# Substitutions in a minibinder against a bacterial peptidase S26 domain protein

Target, a bacterial peptidase S26 domain-containing protein: MQLILASNNQELLLWLFRLRQRFCVTGTSMFPLLQAGDEVLVDTRAYRRRLPEIGDLVVARHPHRQDLKIIKRVVLVNKNGNCFLLGENKAESNDSRSFGFITPYHIIGKVTSKFP

Starting design, a 94-residue minibinder: MEEDKIEEIFERVFKLFEKFEKGDENVEELLELLIEAMEILIEEGEDDPEEIKEQYKEVLEVLKELKKKGPYKAKEIIEFLAKANKKFDFRVDN

Backbone model:
Amino acid sequence: MQLILASNNQELLLWLFRLRQRFCVTGTSMFPLLQAGDEVLVDTRAYRRRLPEIGDLVVARHPHRQDLKIIKRVVLVNKNGNCFLLGENKAESNDSRSFGFITPYHIIGKVTSKFP
Amino acid sequence: MEEDKIEEIFERVFKLFEKFEKGDENVEELLELLIEAMEILIEEGEDDPEEIKEQYKEVLEVLKELKKKGPYKAKEIIEFLAKANKKFDFRVDN
């Protein structure tokens, strides 16, 4: 498994200027990639001019739980840009296997790095 | 395009920070560039969520106060911005 999420100086500067938002992981759906207590930097402007791509790690609003934010991997993107999301920990993830494809409206941003 | 302007201004920011690592630079120039960068971000970020737009304005205000109160070193500017940033972090459920 290749971890590509480590923050560098540019990611930290972008975080200082709010071009990255910091999110704290509270569940187990992304284990072993991410554990509860891990923090990630999220680019909330990543999808303003392009669709999500297969393999992207995203923070999204749950389509049926208005205040719930989730972190999942994009595993399918259809022609309209709708995304099928899976957690890395399939047994512990509430994801597109139960709620189906989601529209880009629900995607808050792309995880770009792990905050130190 | 608006993303190109943001990318261009922050590329200048990154270059200036690199120069500080290699030698003395005018911190006033850094603050002026950072203020300009945030003003561009606010102007070009009309479509951003309101909470995010408020965060940009708060950073801009911090930078203007730092410029007004006198010269700080680049490290001190970074520390001020990092401390201010912690108020707006989010938690993610599974």

The site had two parts. The binder's four helices met the target's helix around L13, L14, W15 and F17, along with the following R18 and L19. The binder's C-terminal tail paired with the target's backbone at R22, C24 and T26, placing binder V92 against target F23, K69, I70 and I71. At the edge, acidic binder residues formed salt bridges with target R45, R48 and R49.

Every structure and every change in binding described here was computed, and none was measured.

## 1. F10E+V59Q

F10E+V59Q was predicted to improve binding greatly. In helix 1, binder F10 had rested on target F17 and L19, whereas E10 lay against target L14 and formed a salt bridge with R20. In helix 3, binder Q59 gave up the valine's contact with target F17 but added a hydrogen bond to R18. Polar partners plausibly suited these arginines, while binder V13 and L33 took up contact with target F17. Neither substitution was tested alone, and both were carried forward in the best design so far.

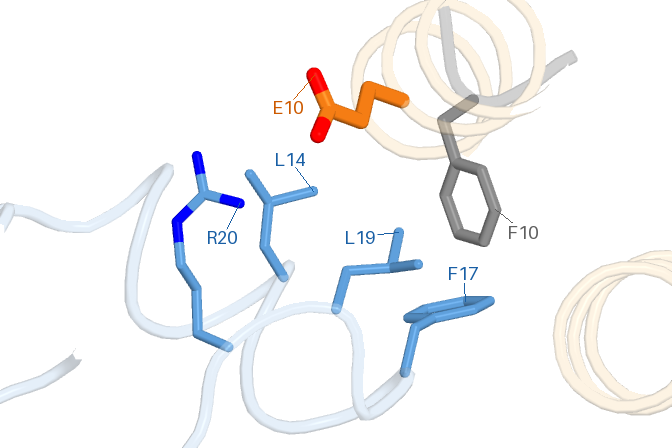
F10E beside target L14, F17, L19 and R20, with the old side chain gray, the new one orange and target residues blue. Throughout, dashed lines are the polar contacts of just the one model drawn; the text follows the consensus of the predictions, so the two can differ.

## 2. A37L+M38H

A37L+M38H gave a large predicted loss and was dropped. In helix 2, binder L37 reached target F17 and L19, where alanine had only grazed F17, and H38 touched target R18 as methionine had. However, binder E10 lost its salt bridge and L41 lost contact with target R18 and L19. The larger or more rigid side chains may have displaced their neighbors.

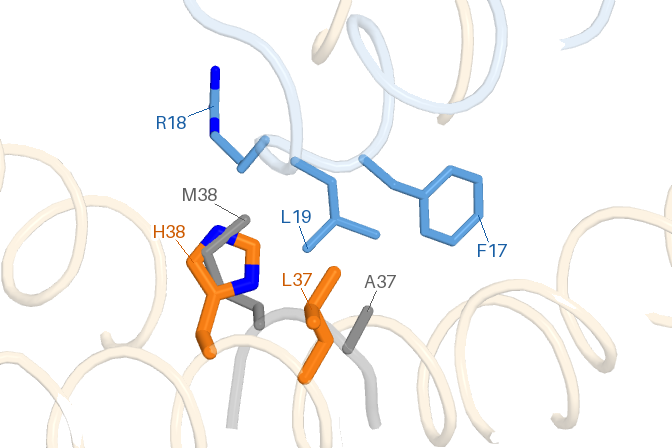
A37L+M38H near target F17, R18 and L19.

## 3. M38W+N94Q

M38W+N94Q was expected to be a much weaker binder and was not kept. Binder W38 still lay against target R18. At the tail's end, binder N94 had hydrogen-bonded to the backbone of target T28, S29 and E92, but the longer Q94 only brushed the surface. Either the lost bonds or the tryptophan's bulk could have been responsible.

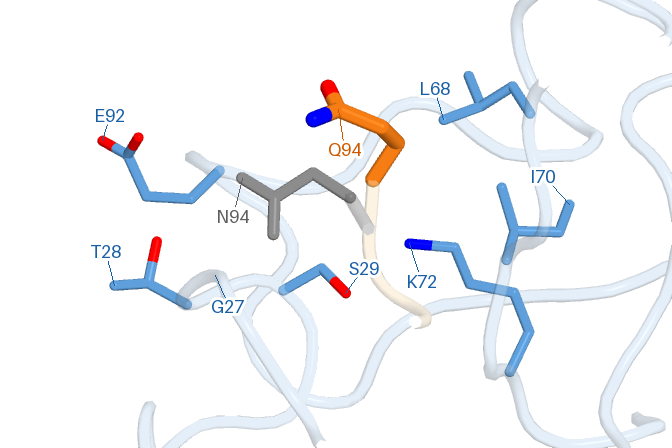
N94Q near target T28, S29, K72 and E92.

## 4. I9L+K86N

I9L+K86N left predicted binding about the same, and neither substitution was kept. In helix 1, binder L9 made fuller contact with target L19. In helix 4, N86 lost the lysine's packing against target W15 and F115 but added a side-chain hydrogen bond to R22. These changes may have offset one another.

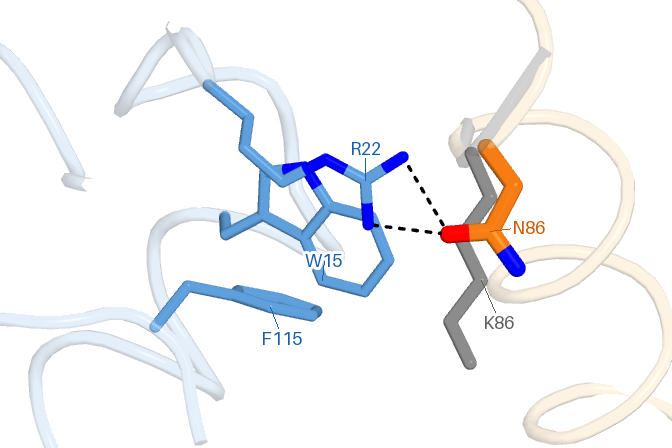
K86N beside target W15, R22 and F115.

## 5. I9F+N94Q

The predicted effect of I9F+N94Q was neutral, so the best design so far stood. Binder F9 reached target F17 and L19, while Q94 retained only a backbone hydrogen bond to target K72. Tolerance of N94Q here pointed toward M38W as the problem in variant 3, although F9 could have masked a cost.

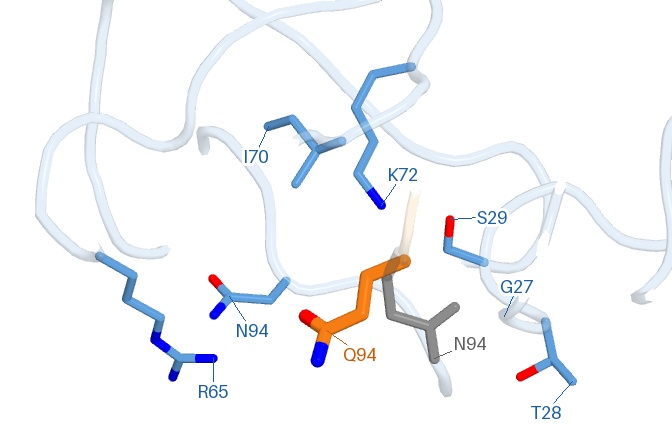
N94Q near target G27, T28, S29 and K72.

## 6. R91K+D93E

R91K+D93E made little predicted difference and was set aside. Both tail substitutions preserved charge and contacts: binder K91 lay against target T26, and E93 kept the contact with target L68 and the backbone pairing with K69. Exact side-chain length seemed unimportant here.

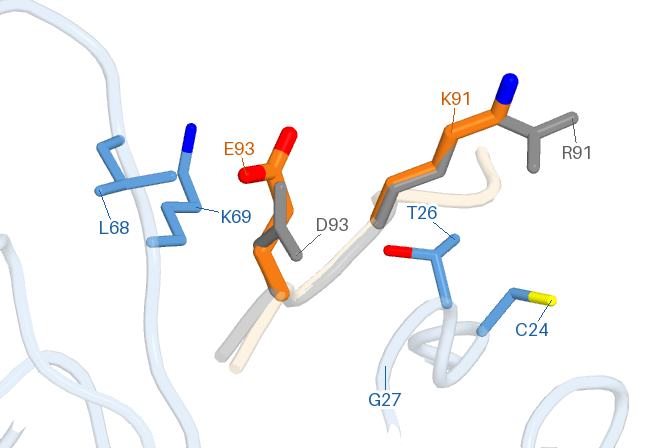
R91K+D93E beside target T26, L68 and K69.

## 7. L34G+F90K+V92Y+D93I

L34G+F90K+V92Y+D93I was predicted to impair binding and was discarded. Binder Y92 left the largely hydrophobic pocket formed by target F23, V25, V59, K69 and I71. Binder I93 moved in and took over the backbone pairing with target C24 and T26. Meanwhile, binder K90 lost the phenylalanine's strand pairing, and G34 in helix 2 nearly lost contact with target F17. Glycine also tends to destabilize helices, so several causes were plausible.

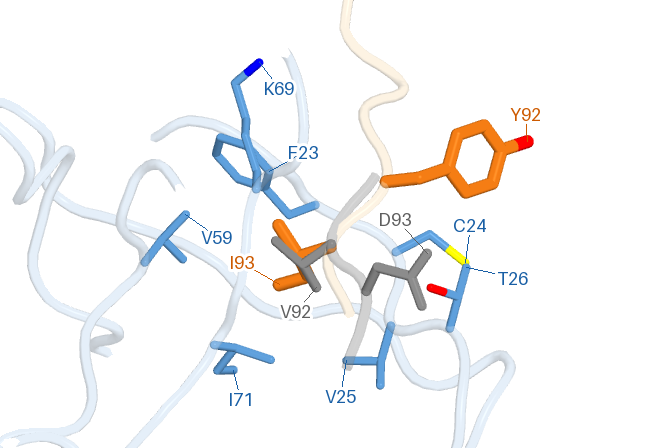
V92Y+D93I at target F23, C24, V25, T26, V59, K69 and I71.

## 8. V13I+F17Y+K86E+V92Y

V13I+F17Y+K86E+V92Y was predicted to bind more weakly and was not adopted. Binder Y92 touched target F23 and K69 but lost the valine's other pocket contacts and its backbone pairing, suggesting that tyrosine was too large. In helix 1, binder I13 still met target F17, while Y17 kept only target L13. Binder E86 retained target W15 but lost F115 and R22. The cost could not be assigned to one substitution.

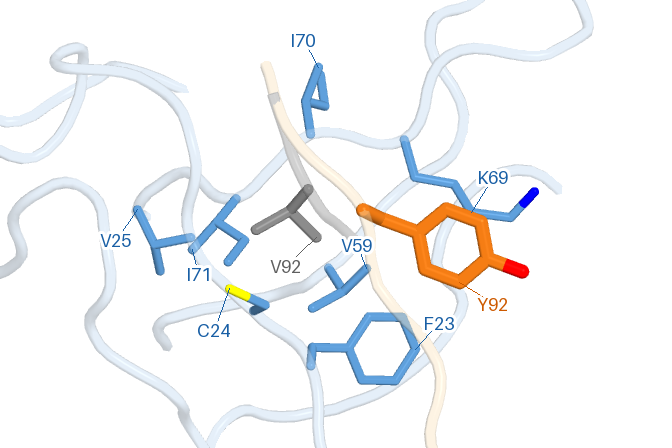
V92Y near target F23, V25, V59, K69 and I71.

## 9. I6P+L41T

With I6P+L41T, predicted binding was essentially unchanged, and the pair was not kept. Binder P6, in helix 1, lost contact with target L19. In helix 2, T41 gave up target L19 and R45 but hydrogen-bonded to the backbone of R18. Those lost contacts appeared dispensable, or were compensated by the new bond.

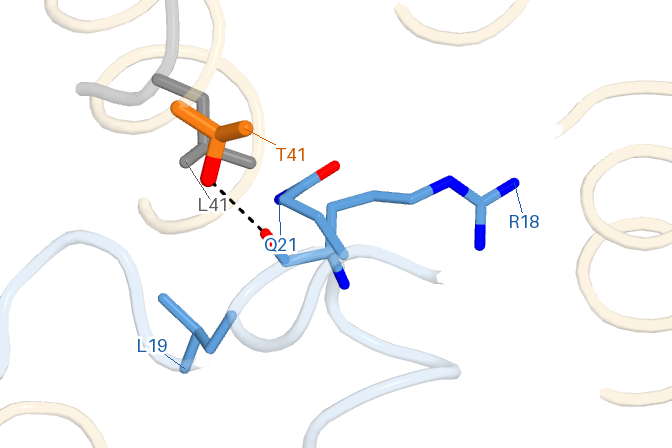
L41T near target R18, L19 and Q21, with the old binder laid onto the new pose.

## 10. E3Y+F14H+I52V+F90Y

E3Y+F14H+I52V+F90Y brought no clear predicted change and was left behind. Near the N-terminus, binder Y3 lost the salt bridge to target R49. In helix 1, H14 traded contact with target L14 for a hydrogen bond to Q10, while V52 in helix 3 made no lasting contact. Binder Y90 preserved the strand pairing and the contact with target F23, suggesting that either aromatic ring fitted there.

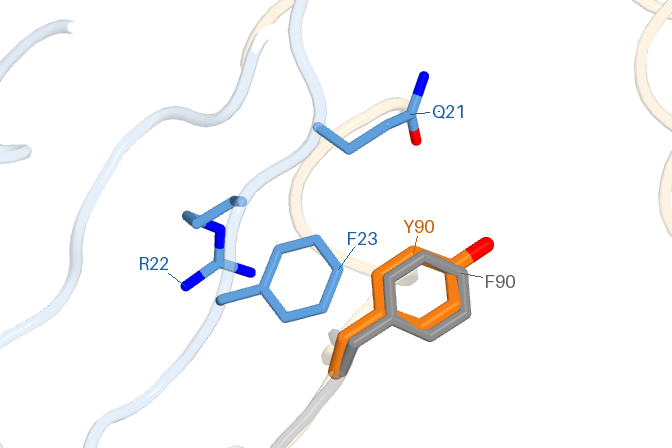
F90Y beside target Q21, R22 and F23.

## 11. E3T+F88E+D89Y+D93E

E3T+F88E+D89Y+D93E was expected to bind about as well as the best design so far, which remained in place. Binder T3 lost the salt bridge to target R49. In the tail, Y89 replaced the salt bridge to target R22 with packing against R22 and C24, E88 gained a salt bridge to target R18, and E93 behaved like the aspartate. Neither lost salt bridge appeared essential.

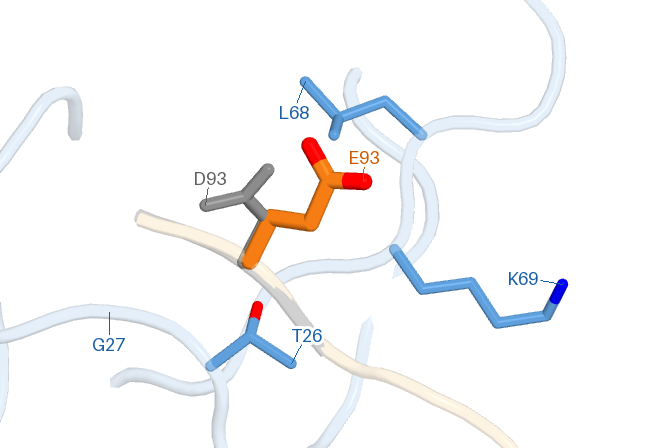
D93E beside target T26, L68 and K69.

## 12. F14I+L81V+D89N+D93I

F14I+L81V+D89N+D93I was predicted to bind more tightly. The tail shifted by one residue: binder I93 filled the pocket at target F23, V25, V59, K69 and I71 and paired with C24 and T26, leaving binder V92 against T26. Binder N89 gave up the salt bridge to target R22 but also shed a possible repulsion from E39. Binder I14 kept target Q10 while losing L14, and V81 in helix 4 kept target L16.

Isoleucine may have filled the pocket better than valine. It had also entered the pocket in variant 7, where the accompanying substitutions perhaps outweighed any benefit, but its contribution was never isolated. All four substitutions were carried forward as the best design so far.

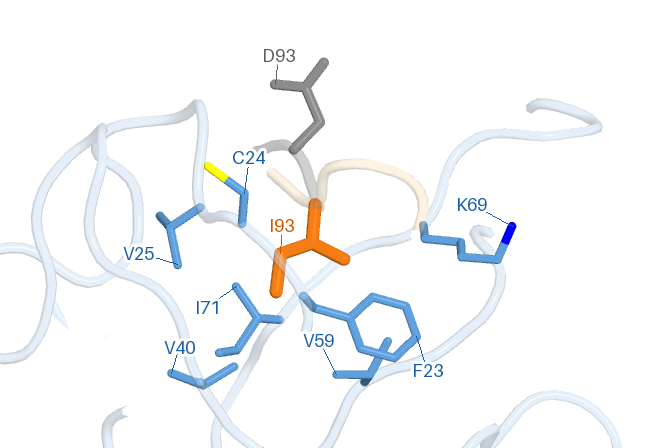
D93I among target F23, V25, V59, K69 and I71.

## 13. E3D+V13I

The predicted effect of E3D+V13I was strongly negative, and the variant was dropped. Binder D3 gained a salt bridge to target R49. However, binder V13 had touched target L13, L14 and F17, whereas I13 reached only F17, and neighboring binder L16 lost contact with that ring. The slightly larger side chain may have disturbed how the helices met.

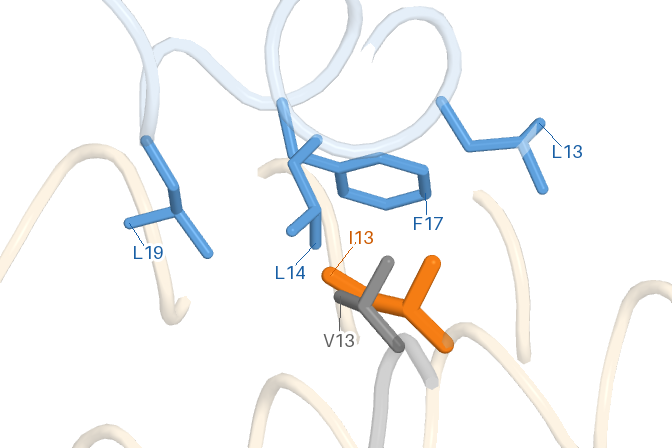
V13I beside target L13, L14 and F17.

## 14. E7Y+L16Q+F17L+I78A

E7Y+L16Q+F17L+I78A produced a large predicted loss and was discarded. Binder E7 had formed a salt bridge with target R49, and binder L16, F17 and I78 had contacted target F17, L13 and L16, respectively. The variant could not be placed reliably, so its new contacts were unknown. Shrinking or polarizing several hydrophobic side chains together was a plausible cause.

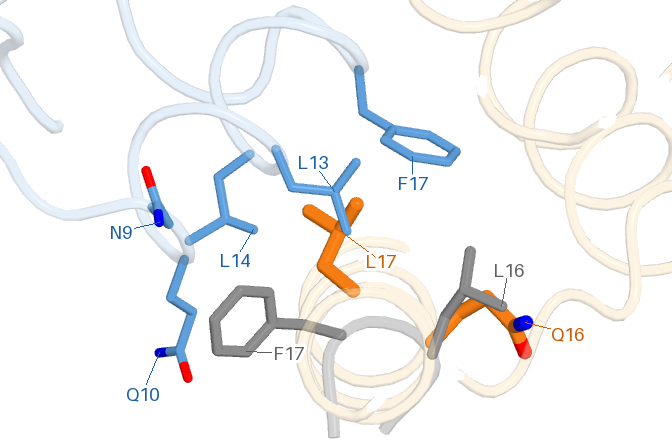
L16Q+F17L near target N9, Q10, L13 and F17, with the variant laid onto the earlier design's pose.

## 15. M1Q+V13L+L16Y+Y56S

M1Q+V13L+L16Y+Y56S was predicted to bind far more weakly and was not kept. Binder L13 reached only target F17, as isoleucine had, and binder Y16 lost contact with that ring. In helix 3, S56 replaced aromatic packing against target R18 with a hydrogen bond, while Q1 stayed clear of the target. Poorer helix packing again seemed a likely contributor.

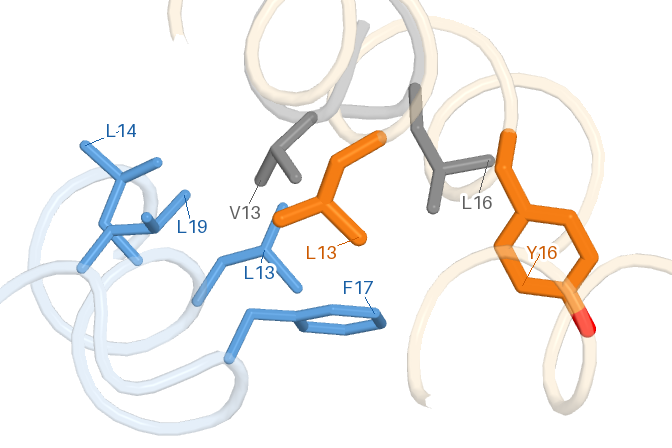
V13L+L16Y near target L13, L14 and F17.

## 16. A37Y+F90D+R91P+V92I

A37Y+F90D+R91P+V92I was expected to be a far weaker binder and was also dropped. Binder A37 had lain close to target F17, and F90 and V92 had contacted target R22 and T26. No reliable placement emerged, so contacts could not explain the result. Proline may have distorted the tail's strand, or tyrosine may have crowded target F17.

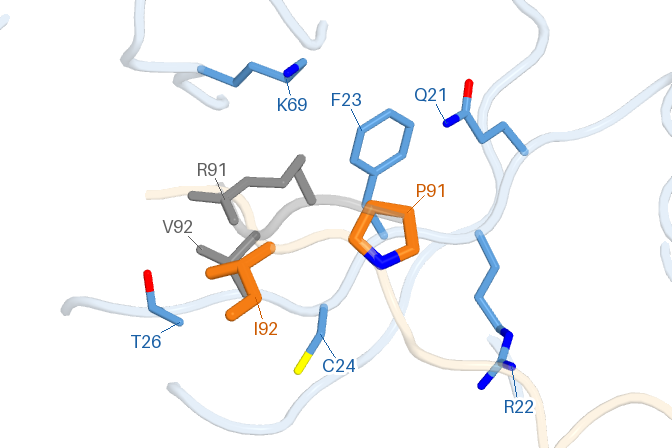
R91P+V92I near target R22, F23, C24, T26 and K69.

## The best design and what the predictions favor

Variant 12 was the best overall, carrying F10E+F14I+V59Q+L81V+D89N+D93I. It had a confidently modelled interface and was predicted to bind far more tightly than the starting design.

Final sequence: MEEDKIEEIEERVIKLFEKFEKGDENVEELLELLIEAMEILIEEGEDDPEEIKEQYKEQLEVLKELKKKGPYKAKEIIEFVAKANKKFNFRVIN

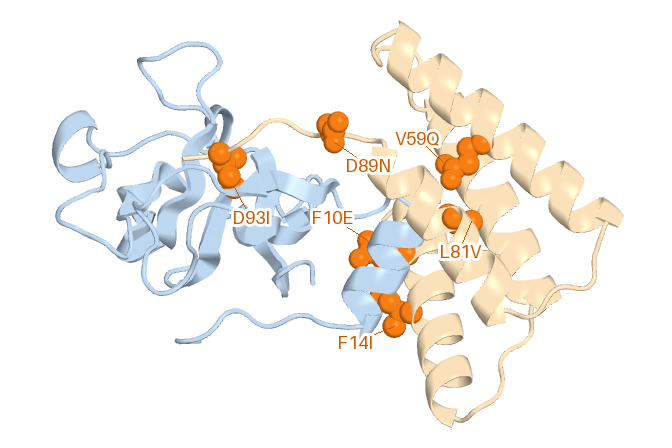
The final complex, with the target pale blue, the binder pale orange and side chains that differ from the start as orange spheres.

The predictions favored a closely fitted hydrophobic surface against the target's helix. Binder V13, L16, L30, L33 and L34 surrounded target F17, binder F17 met target L13, and binder I78 and V81 met target L16. The neighboring arginines appeared to suit polar partners: binder E10 for target R20, and binder Q59 and N85 for target R18, with binder Y56 alongside.

In the tail, the predictions favored backbone pairing with target C24 and T26 and a branched aliphatic side chain, finally binder I93, in the pocket at target F23, V25, V59 and I71. The salt bridges from binder positions 3 and 89 appeared expendable.

The changes to avoid were larger residues at binder positions 13 and 37, aromatic rings at 38, replacement of L16 or F17, tyrosine at 92 and proline at 91. Each appeared only in variants predicted to bind more weakly, though always alongside other substitutions.